Recognition of a Streptomyces STAS domain by a minibinder

The target was a STAS domain-containing protein from Streptomyces, or possibly one domain of it. Its site was a largely helical surface of nonpolar side chains, bordered by loops and polar groups.

Target sequence: MDVSSEKQPQDSPGPGQDADSRACVQYAVGDAWVVVAQGEVDMTTIAPLADALNQAAASHPTVVLDASSLTFADSTFLNLLLHVHKATCLRIAAPTHQLMRLFQLTAVDTVLDVRATLAAATRP

Starting minibinder, 87 residues: SLKYSKYEIEFILNLFKGNSGFIDLPLKKPPSEEAIKKFVEKRKRKAYEFLLRSVRIKGKPGKKVIVKVSAKPENGKLRVHFSKEIN

The binder's first helix lay against target Phe72, Leu99 and Leu102, its first strand ran past Ser75, Asn79 and Leu82, and its second helix met Leu105 and Ala107. All structures and binding outcomes were computed, not measured. Each variant was built on and compared with the best design so far, called the reference.

Variant 1 changed leucine 25 to glutamine in the first strand and was far inferior by the score. The leucine had rested on target Leu82 and Val108, a nonpolar patch that probably suited an amide poorly. No reliable complex was predicted.

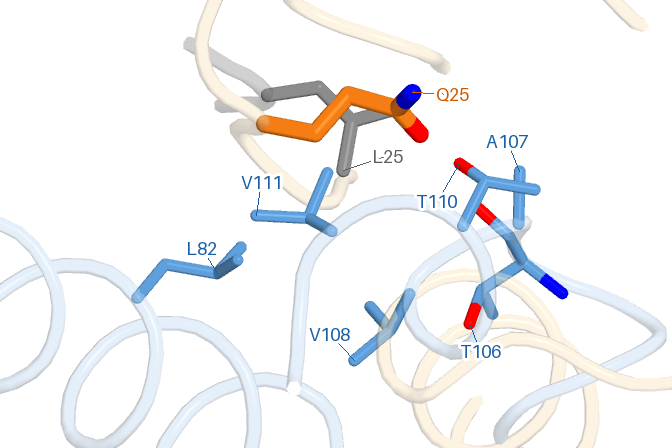
Leucine 25 (gray) to glutamine (orange), overlaid on the reference pose, with target residues including Leu82 and Val108 in blue. Dashes in these pictures mark polar contacts in a single prediction; some don't hold up in repeat predictions, and the text doesn't count them.

Variant 2, lysine 77 to isoleucine in the third strand, was predicted to bind more tightly and became the reference. Neither residue touched the target consistently, so contacts did not explain the gain.

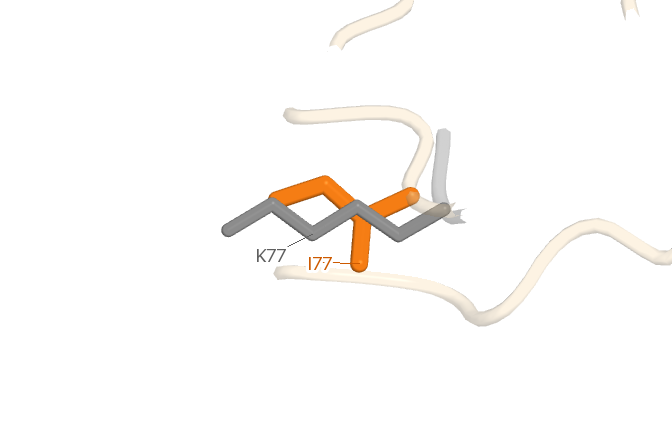
Lysine 77 to isoleucine, with no target residue near enough to draw.

In variant 3, changing isoleucine 23 to histidine was predicted to weaken binding greatly. This first-strand isoleucine had fitted against target Ser75, Leu78 and Thr106. The variant could not be placed confidently, perhaps because a polar ring fitted that space badly.

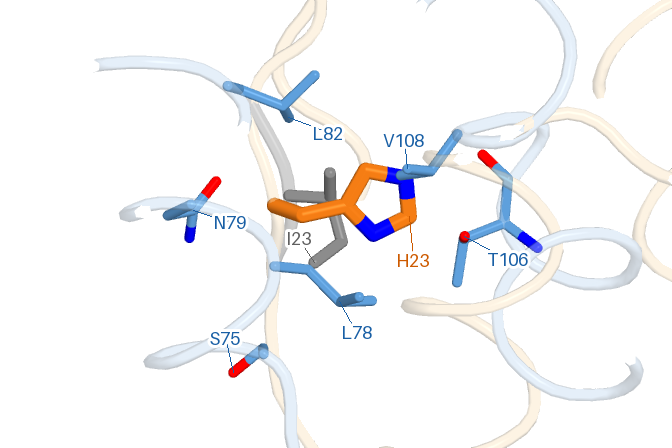
Isoleucine 23 to histidine, overlaid near target Ser75, Leu78 and Thr106.

Variant 4 combined leucine 13 to methionine, phenylalanine 16 to serine and proline 26 to leucine, and was far inferior by the score. In the binder's first helix, Leu13 had made no steady contact and Phe16 had only grazed target Ser75, while the strand's Pro26 had met target Val111. No dependable pose emerged, and no single change could be blamed.

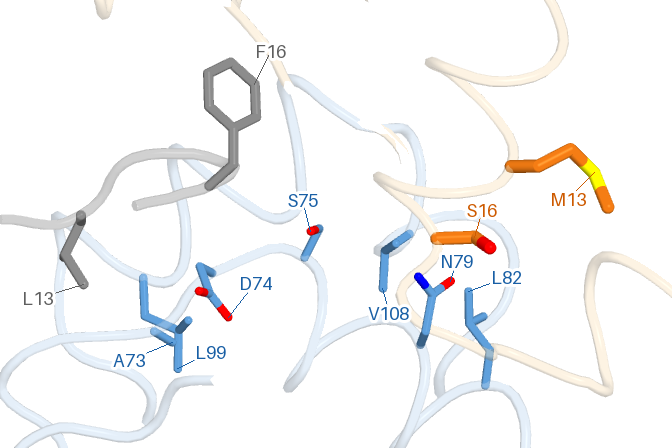
Leucine 13 to methionine and phenylalanine 16 to serine, overlaid near target Asp74 and Ser75.

Variant 5, with isoleucine 12 to glutamine, isoleucine 23 to leucine and proline 26 to isoleucine, was predicted to bind much more weakly. Its placement was uncertain. Binder Ile12 had lacked a steady partner, so disturbed strand packing on target Leu78 and Val111 was a plausible but unproven cause.

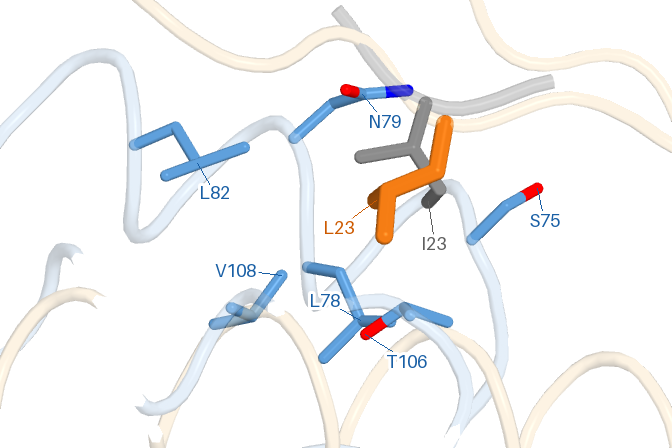
Isoleucine 23 to leucine, overlaid near target Leu78 and Thr106.

Leucine 13 to isoleucine, leucine 25 to methionine and arginine 43 to tyrosine made variant 6 far inferior by the score. Arg43, in the binder's second helix, had hydrogen-bonded to the backbone of target Leu105. Losing that bond or reshaping binder position 25 may have mattered, but no trustworthy complex was available to tell.

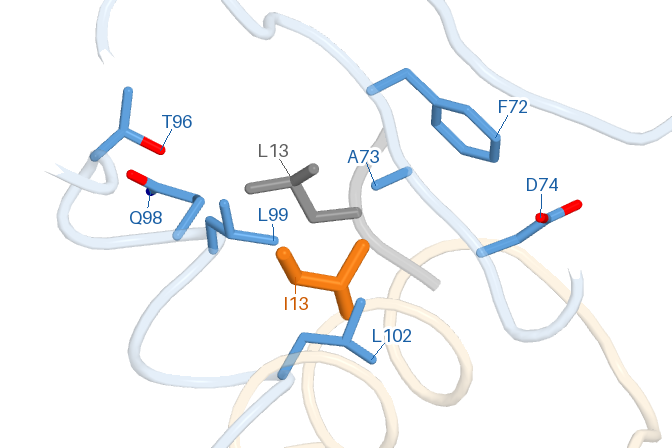
Leucine 13 to isoleucine, overlaid near target Phe72 and Leu99.

Variant 7 changed isoleucine 12 to valine, arginine 43 to methionine and phenylalanine 82 to glutamate, and was predicted to bind far more weakly. The binder's third-strand Phe82 had covered target Leu105 and Thr106. A charge there, or the loss of the arginine's hydrogen bond, might explain why no convincing pose remained.

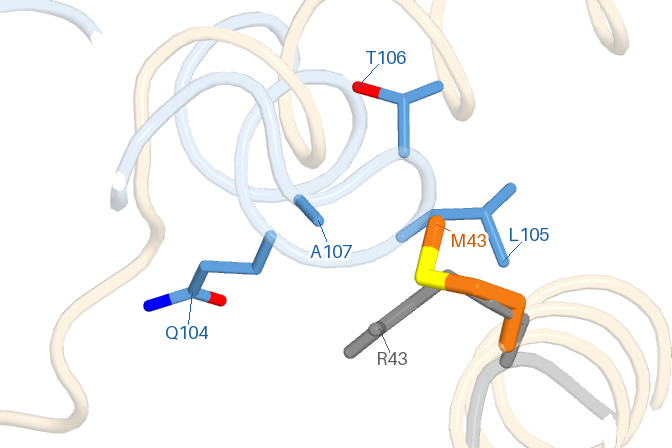
Arginine 43 to methionine, overlaid near target Leu105 and Ala107.

Variant 8, phenylalanine 22 to threonine, was far inferior by the score. This strand residue had bonded to target Asn79 through its backbone, as threonine also could in principle. That contact did not account for the loss of a reliable pose.

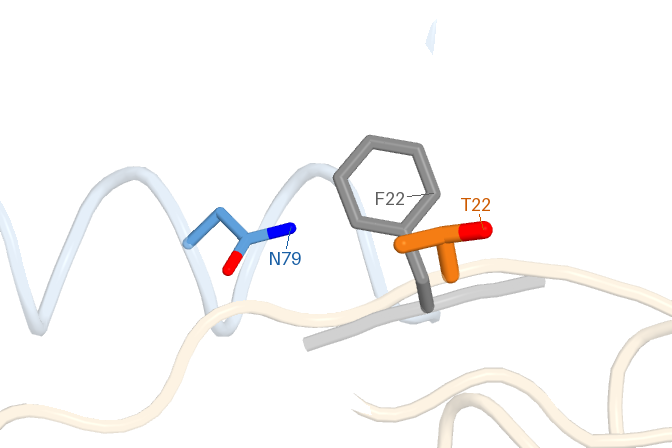
Phenylalanine 22 to threonine, overlaid near target Asn79.

In variant 9, tyrosine 7 to lysine, glutamate 8 to aspartate and glycine 21 to phenylalanine were together predicted to strengthen binding greatly. None of these positions had held a steady contact in the reference, although the glutamate had paired with target Arg101 in the starting design. In the binder's first helix, Lys7 now leaned on target Gln98, while Asp8 hydrogen-bonded to that glutamine and formed a salt bridge with Arg101. On the strand, the new phenylalanine ring reached target Ser75 and Thr106. Both polar pairing and added packing may have helped, and all three changes entered the reference.

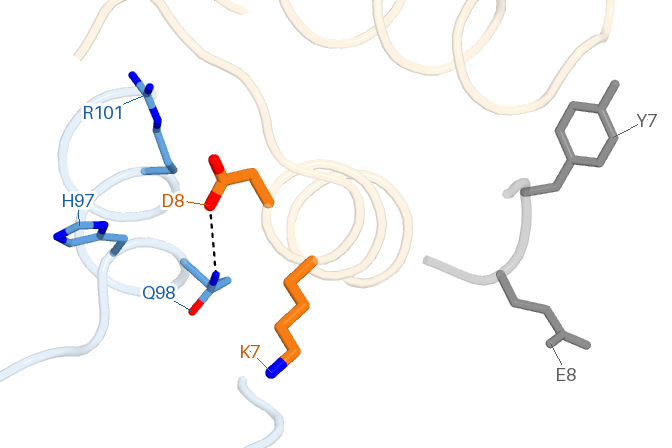
Glutamate 8 to aspartate and tyrosine 7 to lysine near target Gln98 and Arg101, with the old binder overlaid on the new pose.

Variant 10, lysine 3 to arginine in the opening loop, was level by the score and was not kept. Both residues bonded to target Arg101 through their backbone, which probably made the exchange unimportant.

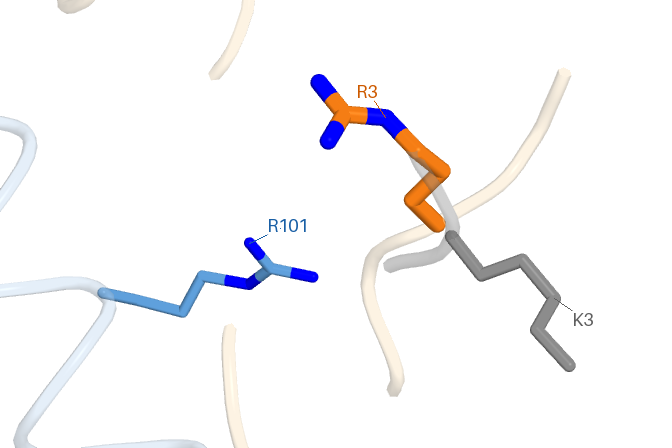
Lysine 3 to arginine beside target Arg101.

Serine 1 to phenylalanine, in variant 11, left predicted binding about the same and was set aside. The serine's backbone hydrogen bond to target Arg101 disappeared without replacement, suggesting that this terminal contact contributed little.

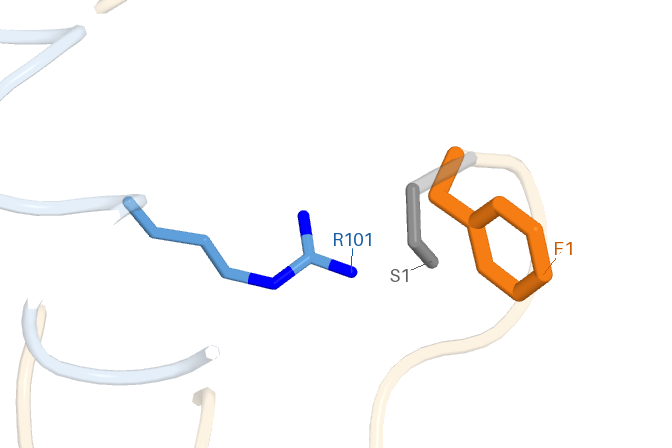
Serine 1 to phenylalanine near target Arg101, with the old binder overlaid on the new pose.

Variant 12 changed leucine 15 to histidine in the first helix and was far inferior by the score. Histidine retained the leucine's contacts with target Asp74, Ser75 and Leu102, reached Leu78, and added hydrogen bonds to the backbone of Ala73 and Ser75. However, binder Lys7 left target Gln98, and binder Asn14 lost its bond to target Ala73. The new bonds probably did not repay the cost of burying a polar ring.

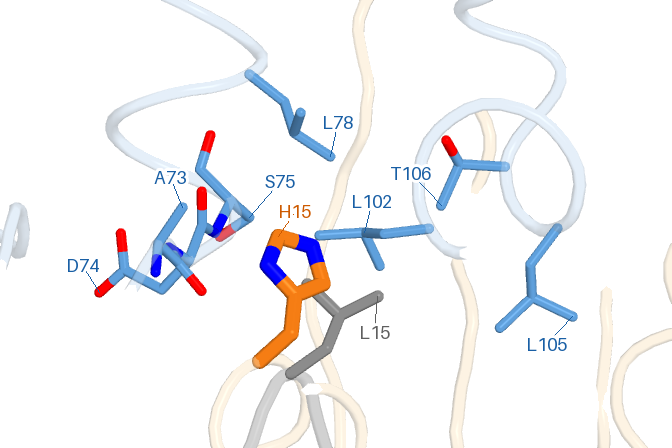
Leucine 15 to histidine among target Ala73, Ser75 and Leu102.

Variant 13, isoleucine 12 to tryptophan, was comparable by the score, and the reference stood. The isoleucine's contact with target Leu105 vanished, along with other first-helix contacts. Gains by the second helix on target Arg101, Leu105 and Thr106 may have compensated.

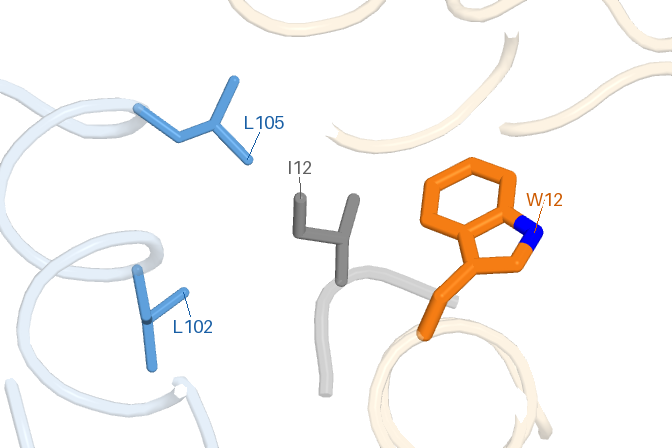
Isoleucine 12 to tryptophan near target Leu102 and Leu105.

With aspartate 24 to threonine, leucine 25 to isoleucine and phenylalanine 39 to aspartate, variant 14 was predicted to bind more weakly. Binder position 24 kept its backbone bond to target Asn79, but position 25 exchanged target Leu82, Ala107 and Val108 for Val111. Position 39, in the second helix, lost target Ala107, and binder Ile23 left target Ser75 and Leu78. Poorer nonpolar packing was the likely combined effect.

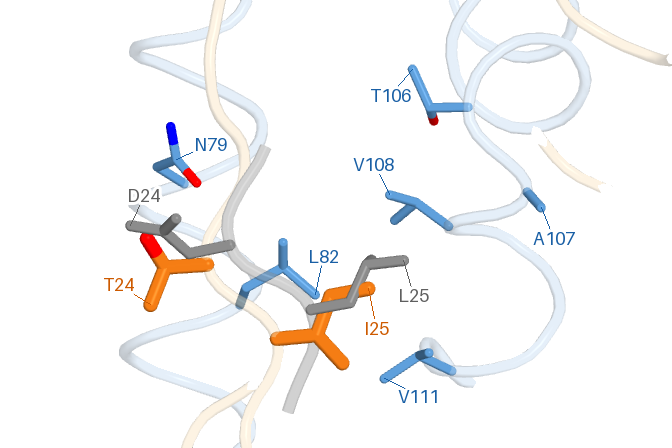
Leucine 25 to isoleucine and aspartate 24 to threonine near target Asn79, Leu82 and Val111.

Isoleucine 23 to serine, in variant 15, was predicted to weaken binding sharply, and no credible pose remained. Small serine thus fared like larger histidine, suggesting that the surface around target Leu78 needed a well-fitted nonpolar partner.

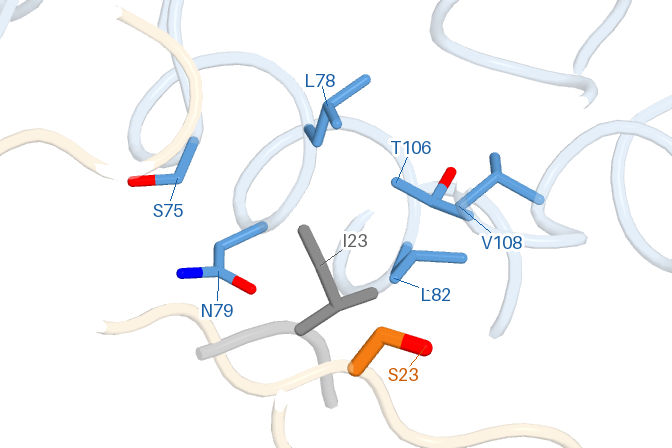
Isoleucine 23 to serine, overlaid near target Ser75, Leu78 and Thr106.

Variant 16, arginine 53 to aspartate in the second helix, was superior by the score and became the reference. Neither residue made steady contact, but the arginine had lain near target Arg101 in the starting design, so reversing its charge may have relieved repulsion. Elsewhere, binder Ile12 gained target Arg101 and Leu102, and binder Ile77 reached target Lys86, while strand contacts with target Thr106 and a bond to Ala73 were lost.

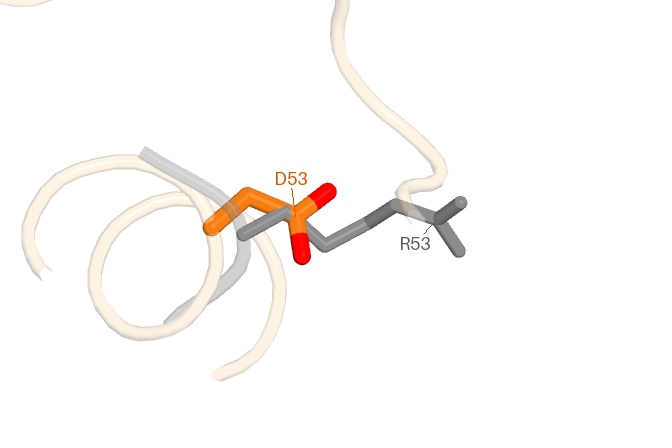
Arginine 53 to aspartate, with no target residue near enough to draw.

Variant 17 joined isoleucine 12 to leucine, lysine 28 to glutamate and arginine 43 to glutamine; it was about equal by the score and was not retained. The leucine added target Leu105 to the isoleucine's contacts, and loop position 28 stayed unengaged. The glutamine lost the arginine's bonds to the backbone of target Gln104 and Leu105, but binder Lys46 bonded to the former, possibly compensating.

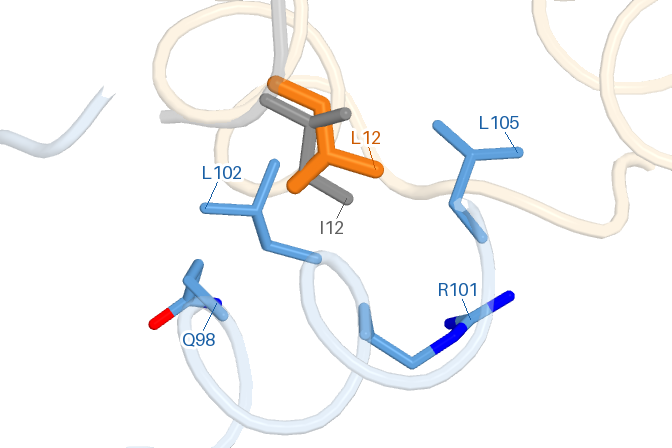
Isoleucine 12 to leucine near target Arg101, Leu102 and Leu105.

Variant 18, aspartate 24 to glycine, left predicted binding essentially unchanged and was not adopted. The backbone bond to target Asn79 survived, so the side chain appeared dispensable.

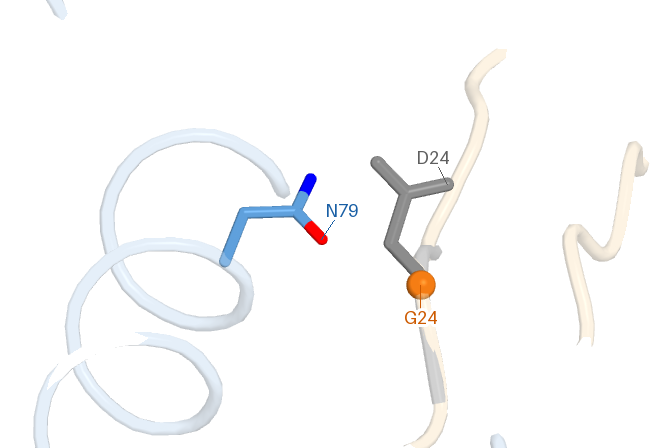
Aspartate 24 to glycine beside target Asn79.

The best design overall was variant 16, far superior to the start by the score and confidently modelled at the interface. Its new residues were Lys7, Asp8, Phe21, Asp53 and Ile77.

Final sequence: SLKYSKKDIEFILNLFKGNSFFIDLPLKKPPSEEAIKKFVEKRKRKAYEFLLDSVRIKGKPGKKVIVKVSAKPENGILRVHFSKEIN

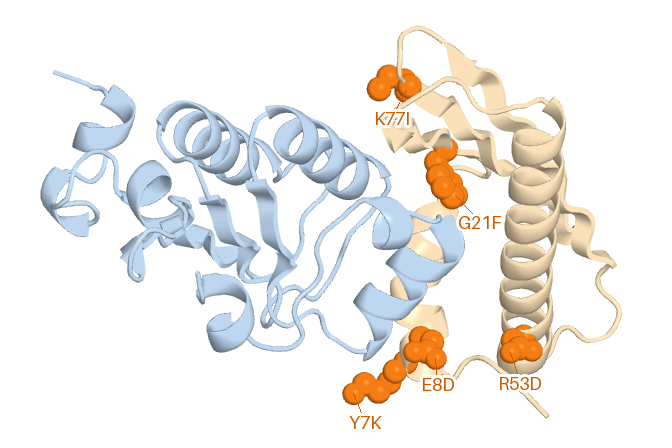
The final complex, with the target pale blue, the binder pale orange and side chains that differ from the start as orange spheres.

The predictions favored a nonpolar core: binder Leu15 against target Asp74 and Ser75, binder Ile23 against target Leu78, and binder Leu25 against target Leu82 and Val108. The binder's Phe11, Pro26 and Phe39 extended this surface, though none was tested alone. Backbone bonds from binder positions 22 and 24 held target Asn79; phenylalanine was preferred to threonine at 22, whereas 24 tolerated glycine.

Around that core, the predictions favored binder Lys7, Asp8 and Phe21 as a group, isoleucine at 77, and aspartate over arginine at 53. Binder Arg43 bonded to the target backbone but was replaceable in one combination, and positions 1, 3 and 12 were permissive. The clearest changes to avoid were polar side chains at binder positions 15, 23 and 25, even where they offered new hydrogen bonds.